The target was the intracellular proteinase inhibitor BsuPI domain-containing protein from Halobacteria.

Target sequence: MTLESDVTATPGDGNVEFELTVRNPGDDPVDVTFRSGLKADFAVLEDDREIWRASDGRMFTQALQSETFESDSERAYSGGWPDPTPGYYTVVATLDIMEADVEARTDFSV

Starting nanobody (VHH), numbered sequentially along the chain: EVQVVESGGGLVQPGGSLRLSCAASGFSSDLSVDAMAWYRQAPGNQHERVAIIDSAGNTIYRDSVKGRFTISRDNAKNTGYLQMNSLKSEDTAVYYCATFVTRRSRPRKYKIYWGQGTQVTVSS

Co-folded model of the target and the binder:
């Protein structure tokens, strides 16, 4: 089972919008399991030090949730970093599933 | 080394019941079973997840088995169960147990251990 991922960072008015795209390039459907309402998480790094994380201070339902990635399908998961300071950063996006490690990174500037 | 062994399969008439068991063993003290799942594969079909249960007892079922199948686990024995009621011919498959094992130092990093499978045949 192999999922592919990519993240984009789009600076805008007073925030940076992140989008994690996860794709199943294989021929078989892939079932994934989330432990809670947290599906994707986004961390912003400056000089390899985490300065912000989207999930910090948030509460999530504690029920299992499932999604199916059909063959050649993809899903997008969004996040945002409010009130960013000017600088150079990396976003690390993760899909919080049990079945595989799914992570993407990209550099961006504000 | 972690081992996973299924049992309880067999031949049953439509409308009948079977109970599958999944025994997981061979854990070092730094490992734990975070979740157990049942998968199945029929001839000519793709592998599909039937049900999953976490260590707190939360469950998800495939829509086609919901209301007929019940997954459960005994955490002390590292054993999972699938109670299958109101069986239909479309439930005929090899059933596989999967255990999602994590090291206590890295609780979000899973390794999945699979059994060899147990045959369930529903035939009139």
């Amino acid at each position: 089972m192999t999922l592919e991922s990519d993240v984009t960072a789009t600076p805008g008015d007073g925030n940076v919008e992140f989008e994690l795209t996860v794709r199943n390039p294989g021929d078989d459907p892939v079932d994934v399991t989330f432990r809670s309402g947290l599906k994707a998480d986004f961390a912003v790094l400056e000089d390899d030090r985490e300065i912000w994380r989207a999930s910090d201070g948030r509460m999530f339902t504690q029920a299992l949730q499932s999604e199916t990635f059909e063959s050649d399908s993809e899903r997008a998961y969004s996040g945002g970093w409010p009130d960013p300071t000017p600088g150079y950063y990396t976003v690390v996006a993760t899909l919080d599933i049990m079945e595989a490690d799914v992570e993407a990174r990209t550099d961006f500037s504000v | 080394e972690v081992q996973v062994v299924e049992s309880g399969g067999g031949l049953v008439q439509p409308g009948g019941s079977l109970r599958l068991s999944c025994a997981a063993s061979g854990f070092s003290s730094d490992l734990s079973v975070d979740a157990m799942a049942w998968y199945r594969q029929a001839p000519g079909n793709q592998h599909e997840r039937v049900a999953i249960i976490d260590s707190a007892g939360n469950t998800i079922y495939r829509d086609s088995v919901k209301g007929r199948f019940t997954i459960s686990r005994d955490n002390a024995k590292n054993t999972g169960y699938l109670q299958m009621n109101s069986l239909k011919s479309e439930d005929t498959a090899v059933y596989y147990c999967a255990t999602f094992v994590t090291r206590r130092s890295r609780p979000r990093k899973y390794k999945i251990y699979w059994g060899q499978g147990t045959q369930v045949t529903v035939s009139s």

Every structure and every effect on binding described here was computed rather than measured, and reflects how a prediction model judged the interface.

D34Q, in the binder's CDR1, was predicted to strengthen binding to the target. Asp34 had formed a salt bridge with target Arg35, whereas Gln34 only grazed that residue. The contacts did not explain why trading a charge pair for a longer, neutral amide helped. The mutant became the running best.

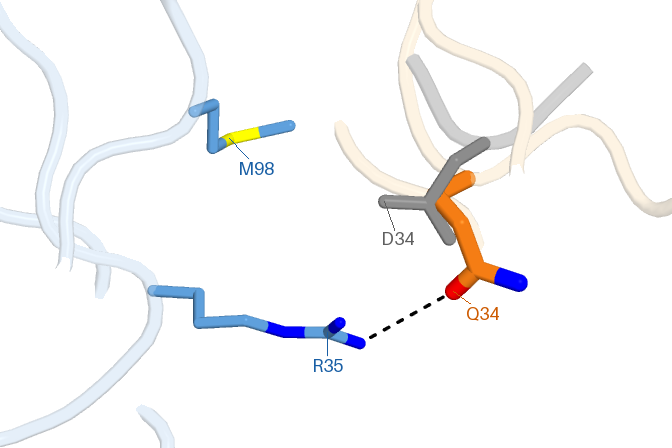
D34Q beside target Arg35 and Met98, with the old side chain in gray, the new one in orange and the target's residues in blue. Only one of the repeated predictions is pictured each time, with dashes for its possible hydrogen bonds; some don't hold up in repeat predictions, and the text doesn't count them.

I60W, in CDR2, probably left the binder holding the target less tightly, according to the prediction. Ile60 had rested against target Leu64, Gln65 and Ser66, but Trp60 kept only Ser66. A new salt bridge between binder Arg62 and target Asp31 did not make up the difference. The broad indole seemed to fit this stretch less well than the compact, branched isoleucine, and Ile60 stayed.

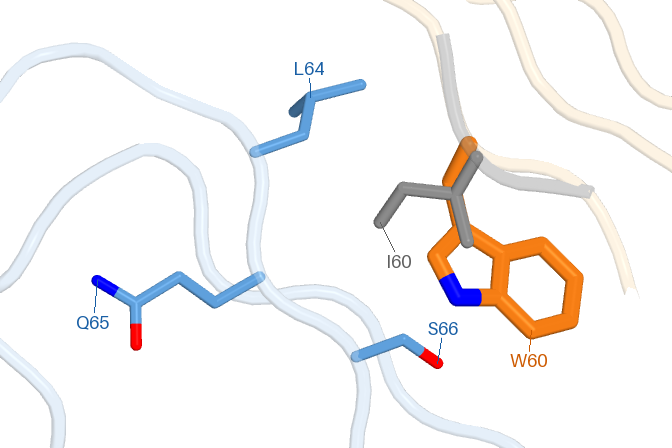
I60W with target Leu64, Gln65 and Ser66.

The R108K mutant, edited in CDR3, was predicted to bind the target about as well as the running best. Binder Arg108 had paired with target Asp96 in the starting design, but had no consistent partner once D34Q was in place. Lys108 sat near target Arg35, another positive charge, at no apparent cost. The edit was not kept.

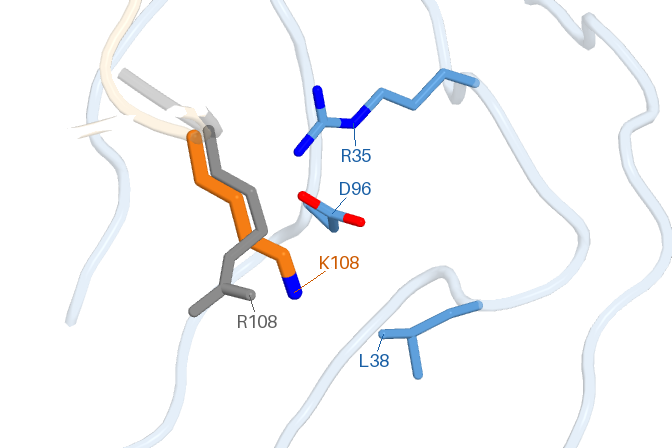
R108K with target Arg35, Leu38 and Asp96.

After Q34L and I60L together, the predicted affinity for the target was far lower. Binder Gln34 had brushed target Arg35, and binder Ile60 had lain along target Leu64 to Ser66. With both leucines, the binder could not be placed reliably, so there were no new contacts to read. One edit removed a polar group and the other moved a side-chain branch, but their effects could not be separated. Both were dropped.

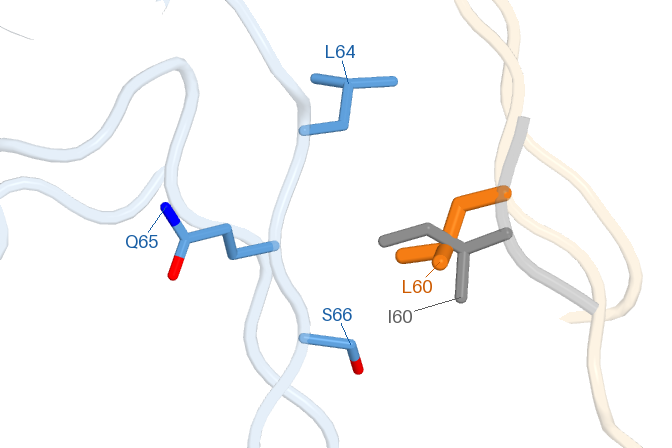
I60L with target Leu64, Gln65 and Ser66.

After D54F, in CDR2, the binder was expected to bind far more loosely. Asp54 had sat against target Leu64, and the mutant gave no trustworthy arrangement of the complex. A hydrophobic side chain is usually a reasonable neighbor for leucine, so the size and rigidity of the phenyl ring may have been the problem. Asp54 remained in the running best.

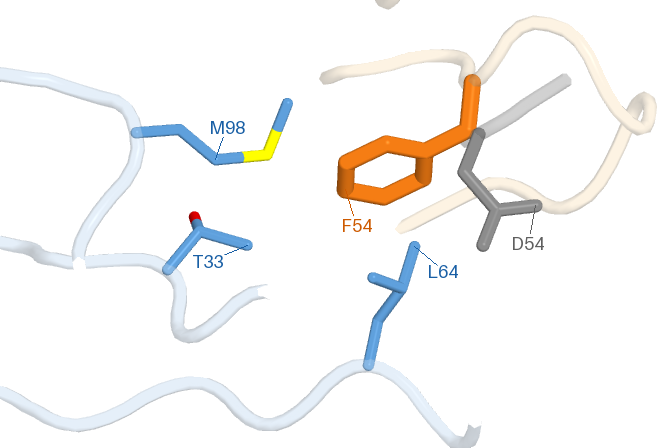
D54F with target Thr33, Leu64 and Met98.

If tested, F100R in CDR3 was expected to come out far behind the running best. Phe100 had pressed against target Met98 and Glu99, while the arginine mutant had no dependable binding position. Arginine could in principle pair with the glutamate, but it would replace a flat, nonpolar face next to the methionine with a charge that is costly to bury. That plausibly accounted for the loss, and Phe100 was retained.

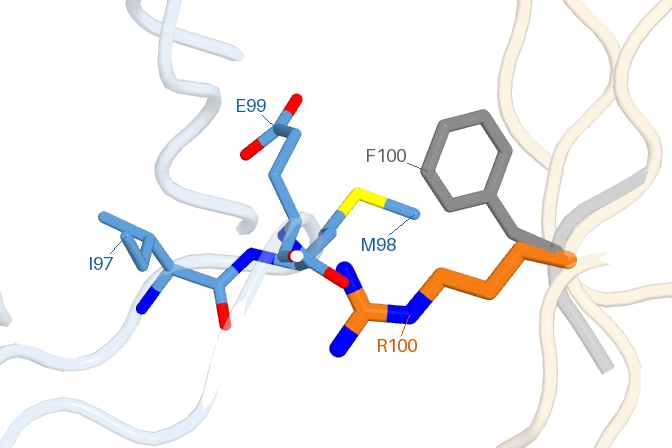
F100R, laid onto the earlier design's pose, with target Ile97, Met98 and Glu99.

K109L with I112K, both in CDR3, was predicted to weaken binding greatly. Binder Lys109 had made a salt bridge with target Asp101, and binder Ile112 had just reached target Glu99. The mutant could not be positioned with confidence. Losing the charge pair or putting a charge at a formerly nonpolar position could each have hurt, and neither edit was carried forward.

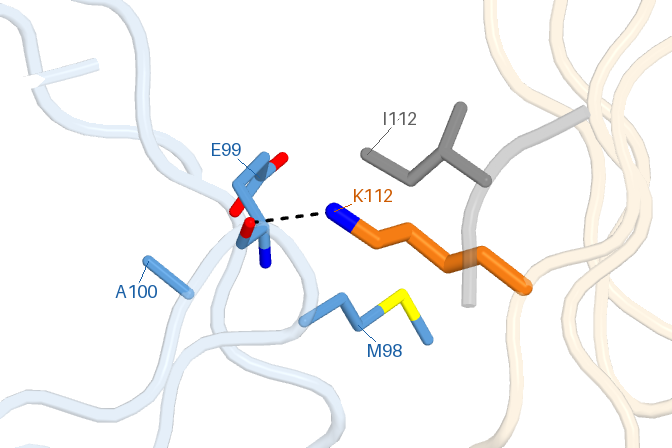
I112K with target Met98, Glu99 and Ala100.

By the prediction, Q34W probably left the binder holding the target far less tightly. Gln34 had made only glancing contact with target Arg35, and no reliable complex emerged with tryptophan in its place. A lightly engaged position was evidently not free to take any side chain, perhaps because a large, mostly nonpolar ring suited these surroundings poorly. Gln34 stayed.

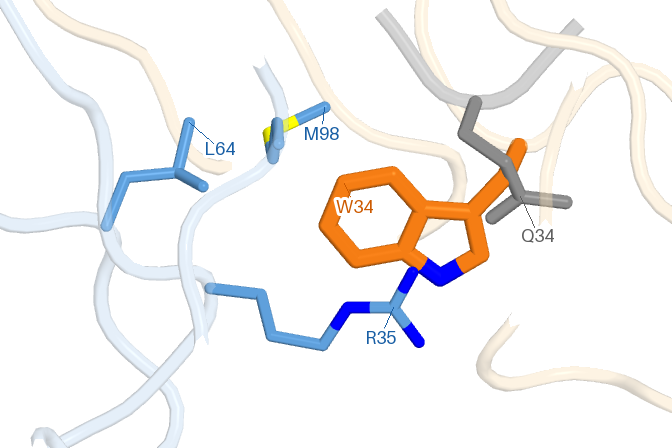
Q34W with target Arg35, Leu64 and Met98.

The I60S mutant was predicted to bind the target worse. Ser60 formed a hydrogen bond to target Ser66 but gave up the packing that isoleucine had spread over target Leu64, Gln65 and Ser66. A small hydroxyl group, which can bond to water just as readily, was apparently poor compensation for that nonpolar surface. The edit was discarded.

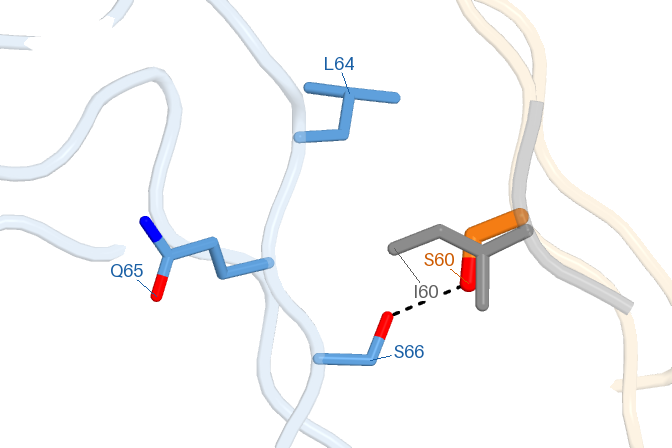
I60S with target Leu64, Gln65 and Ser66.

After I60Q, the computed affinity for the target was much lower. Gln60 still touched target Leu64 and added a hydrogen bond to its backbone, but no longer covered target Gln65 and Ser66. Elsewhere, binder Phe100 lost its contact with target Glu99. As with serine, a new hydrogen bond seemed unable to replace the fit of isoleucine, and the running best was unchanged.

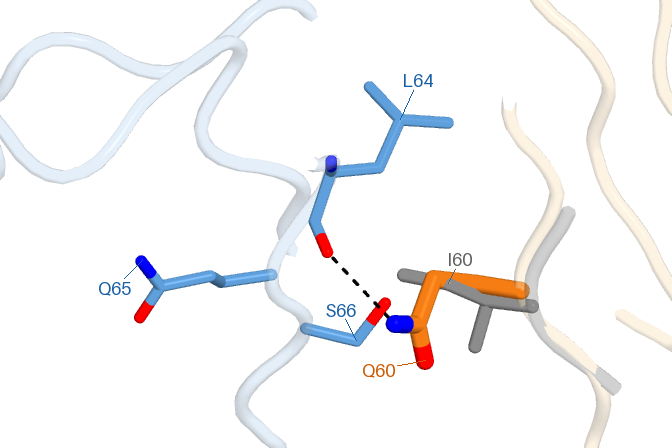
I60Q with target Leu64, Gln65 and Ser66.

After Q34M, the modelled binder likely bound far more loosely. The light contact between binder Gln34 and target Arg35 disappeared, and Met34 found no lasting partner. So small a change in contacts hardly explained so large a loss. Methionine is close to glutamine in size but lacks its amide, which suggested that polarity mattered here, in keeping with the leucine and tryptophan mutants. Gln34 was kept.

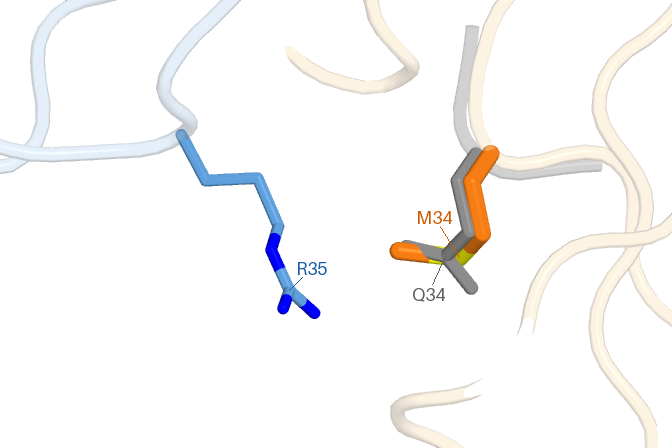
Q34M with target Arg35.

S32I in CDR1, together with D54V in CDR2, was predicted to strengthen binding. Binder position 32 had no persistent target contact before or after, and Val54 leaned on target Leu64 as the aspartate had. In the binder's framework, Trp114 gained contact with target Met1, while Gln46 lost a hydrogen bond to target Asp28. A small hydrophobic residue beside leucine was a plausible benefit, but neither edit was tried alone, so the credit belonged to the pair. Both entered the running best.

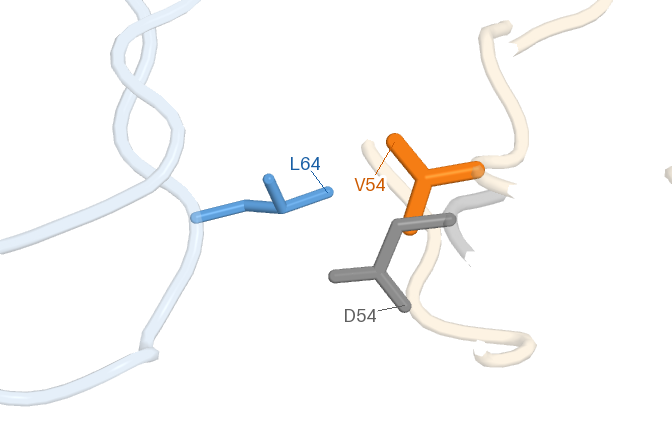
D54V with target Leu64.

R108M was computed to weaken binding sharply. In the new running best, binder Arg108 lay against target Arg35, despite their like charges, and formed a salt bridge with target Asp96. Met108 kept the contact with Arg35 but lost the bridge. The hydrogen bond from binder Gln46 to the backbone of target Asp27 also went, as did the contact between binder Trp114 and target Met1. The attraction to Asp96 appeared to outweigh any repulsion from Arg35, and the edit was dropped.

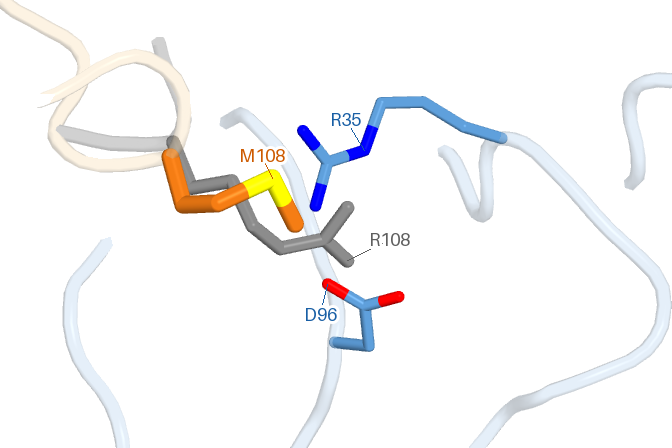
R108M with target Arg35 and Asp96.

I60Q, now made alongside Ile32 and Val54, probably left the modelled binder holding the target far less tightly. Gln60 again exchanged coverage of target Leu64 to Ser66 for contact with Leu64 alone, including a backbone hydrogen bond. Binder Asn58 gained a hydrogen bond to the backbone of target Gln62, and binder Trp114 came away from target Met1. The preference for isoleucine thus held in both backgrounds, and Ile60 stayed.

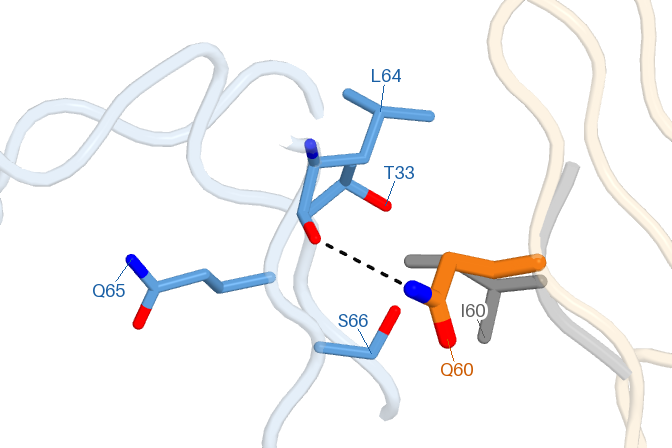
I60Q with target Thr33, Leu64, Gln65 and Ser66.

The mutant carrying A35V in CDR1 and V54Y in CDR2 was predicted to bind far worse. Binder Ala35 had only skimmed target Met98, and binder Val54 had rested on target Leu64. With both enlarged, the binder's placement became uncertain. The result echoed D54F and was consistent with too little room for a ring at position 54, although Val35 could also have contributed. Neither edit was kept.

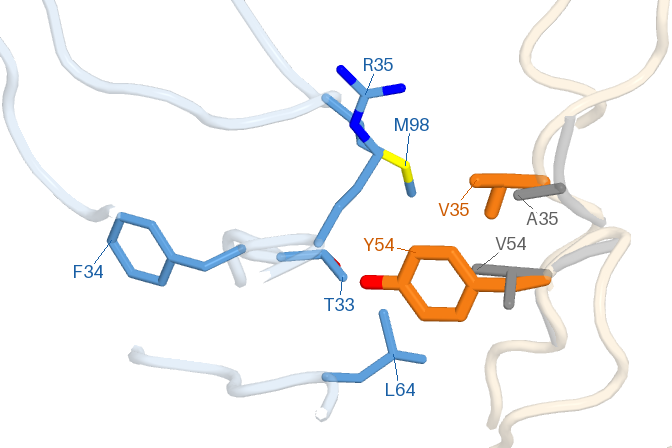
V54Y and A35V, laid onto the earlier design's pose, with target Thr33, Phe34, Arg35, Leu64 and Met98.

After F100W and K109G, both in CDR3, the predicted affinity was far lower. Binder Phe100 had covered target Met98 and Glu99, and binder Lys109 had paired with target Asp101. No credible complex was obtained for the mutant. The larger ring may have crowded its site, while glycine removed a charge and may have loosened the loop. The two effects could not be told apart, and both edits were set aside.

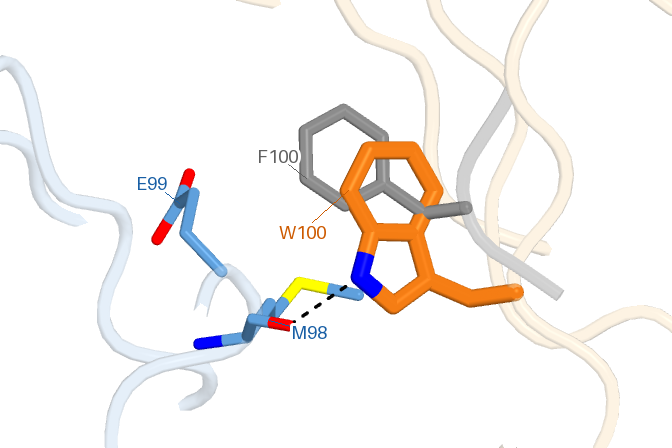
F100W with target Met98 and Glu99.

After N58D, in CDR2, the binder was predicted to bind tighter. Asn58 and Asp58 both lay against target Leu64, so the contacts offered no explanation for the gain. The edit added a negative charge while leaving the side chain's size and shape almost unchanged. It was carried into the running best.

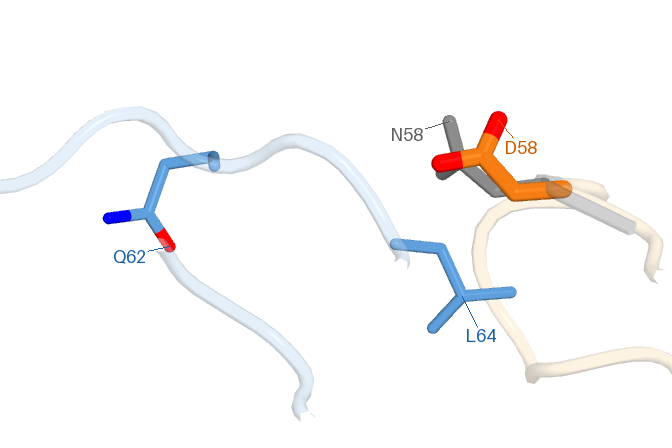
N58D with target Gln62 and Leu64.

If tested in this background, R108K was expected to come out level with the running best. Lys108 preserved the salt bridge that Arg108 made with target Asp96, although binder Trp114 lost contact with target Met1. Set beside R108M, this suggested that the positive charge mattered more than which side chain supplied it. Arg108 was retained.

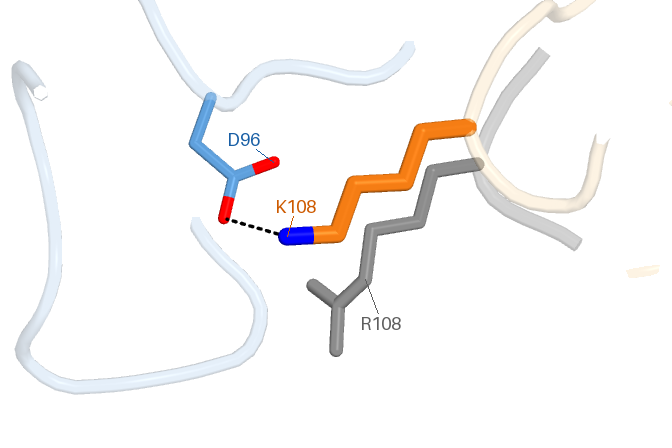
R108K with target Asp96.

The best design overall carried S32I, D34Q, D54V and N58D. It had a confidently modelled interface and was predicted to bind far better than the starting nanobody.

Final sequence: EVQVVESGGGLVQPGGSLRLSCAASGFSSDLIVQAMAWYRQAPGNQHERVAIIVSAGDTIYRDSVKGRFTISRDNAKNTGYLQMNSLKSEDTAVYYCATFVTRRSRPRKYKIYWGQGTQVTVSS

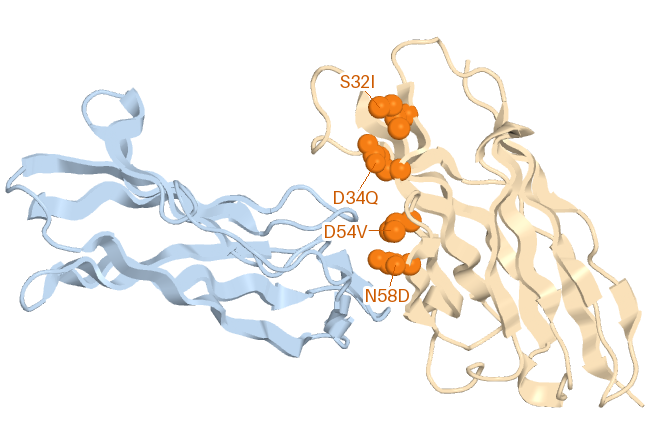
The whole final complex, with the target in pale blue, the binder in pale orange and the side chains that differ from the start as orange spheres.

Against the target's Leu64 to Ser66 stretch, the predictions favored compact side chains in CDR2. Isoleucine at binder position 60 spanned the stretch and outperformed tryptophan, serine and glutamine, even when the replacement added a hydrogen bond. Target Leu64 was also met by binder Asp58 and Val54, the latter favored as a pair with Ile32. Beside target Arg35, the preferred residue at binder position 34 was the neutral, polar glutamine, which hydrogen bonded to that arginine in the final model.

Along the target's Asp96 to Asp101 loop, the predictions favored phenylalanine at binder position 100, against target Met98 and Glu99, and a positive charge at position 108, from arginine or lysine, for target Asp96. Binder Lys109 and Ile112 were changed only in paired edits, so the case for keeping each was less direct.

Several unedited binder residues also carried the final interface, though their importance was never probed. Binder Tyr110 hydrogen bonded to target Arg35 and rested on target Met98. Binder Arg49, in the framework, touched target Asp31, hydrogen bonded to target Thr33 and Ser66, and formed a salt bridge with target Glu99. Binder Gln46 and His47 met the target's Asp27 to Pro29 loop, while binder Tyr39 and Trp114 lay against target Met1.

The predictions argued against hydrophobic replacements at binder position 34, aromatic rings at 54, arginine at 100, removing the charge at 108, and trading the close nonpolar fit at 60 for a hydrogen bond.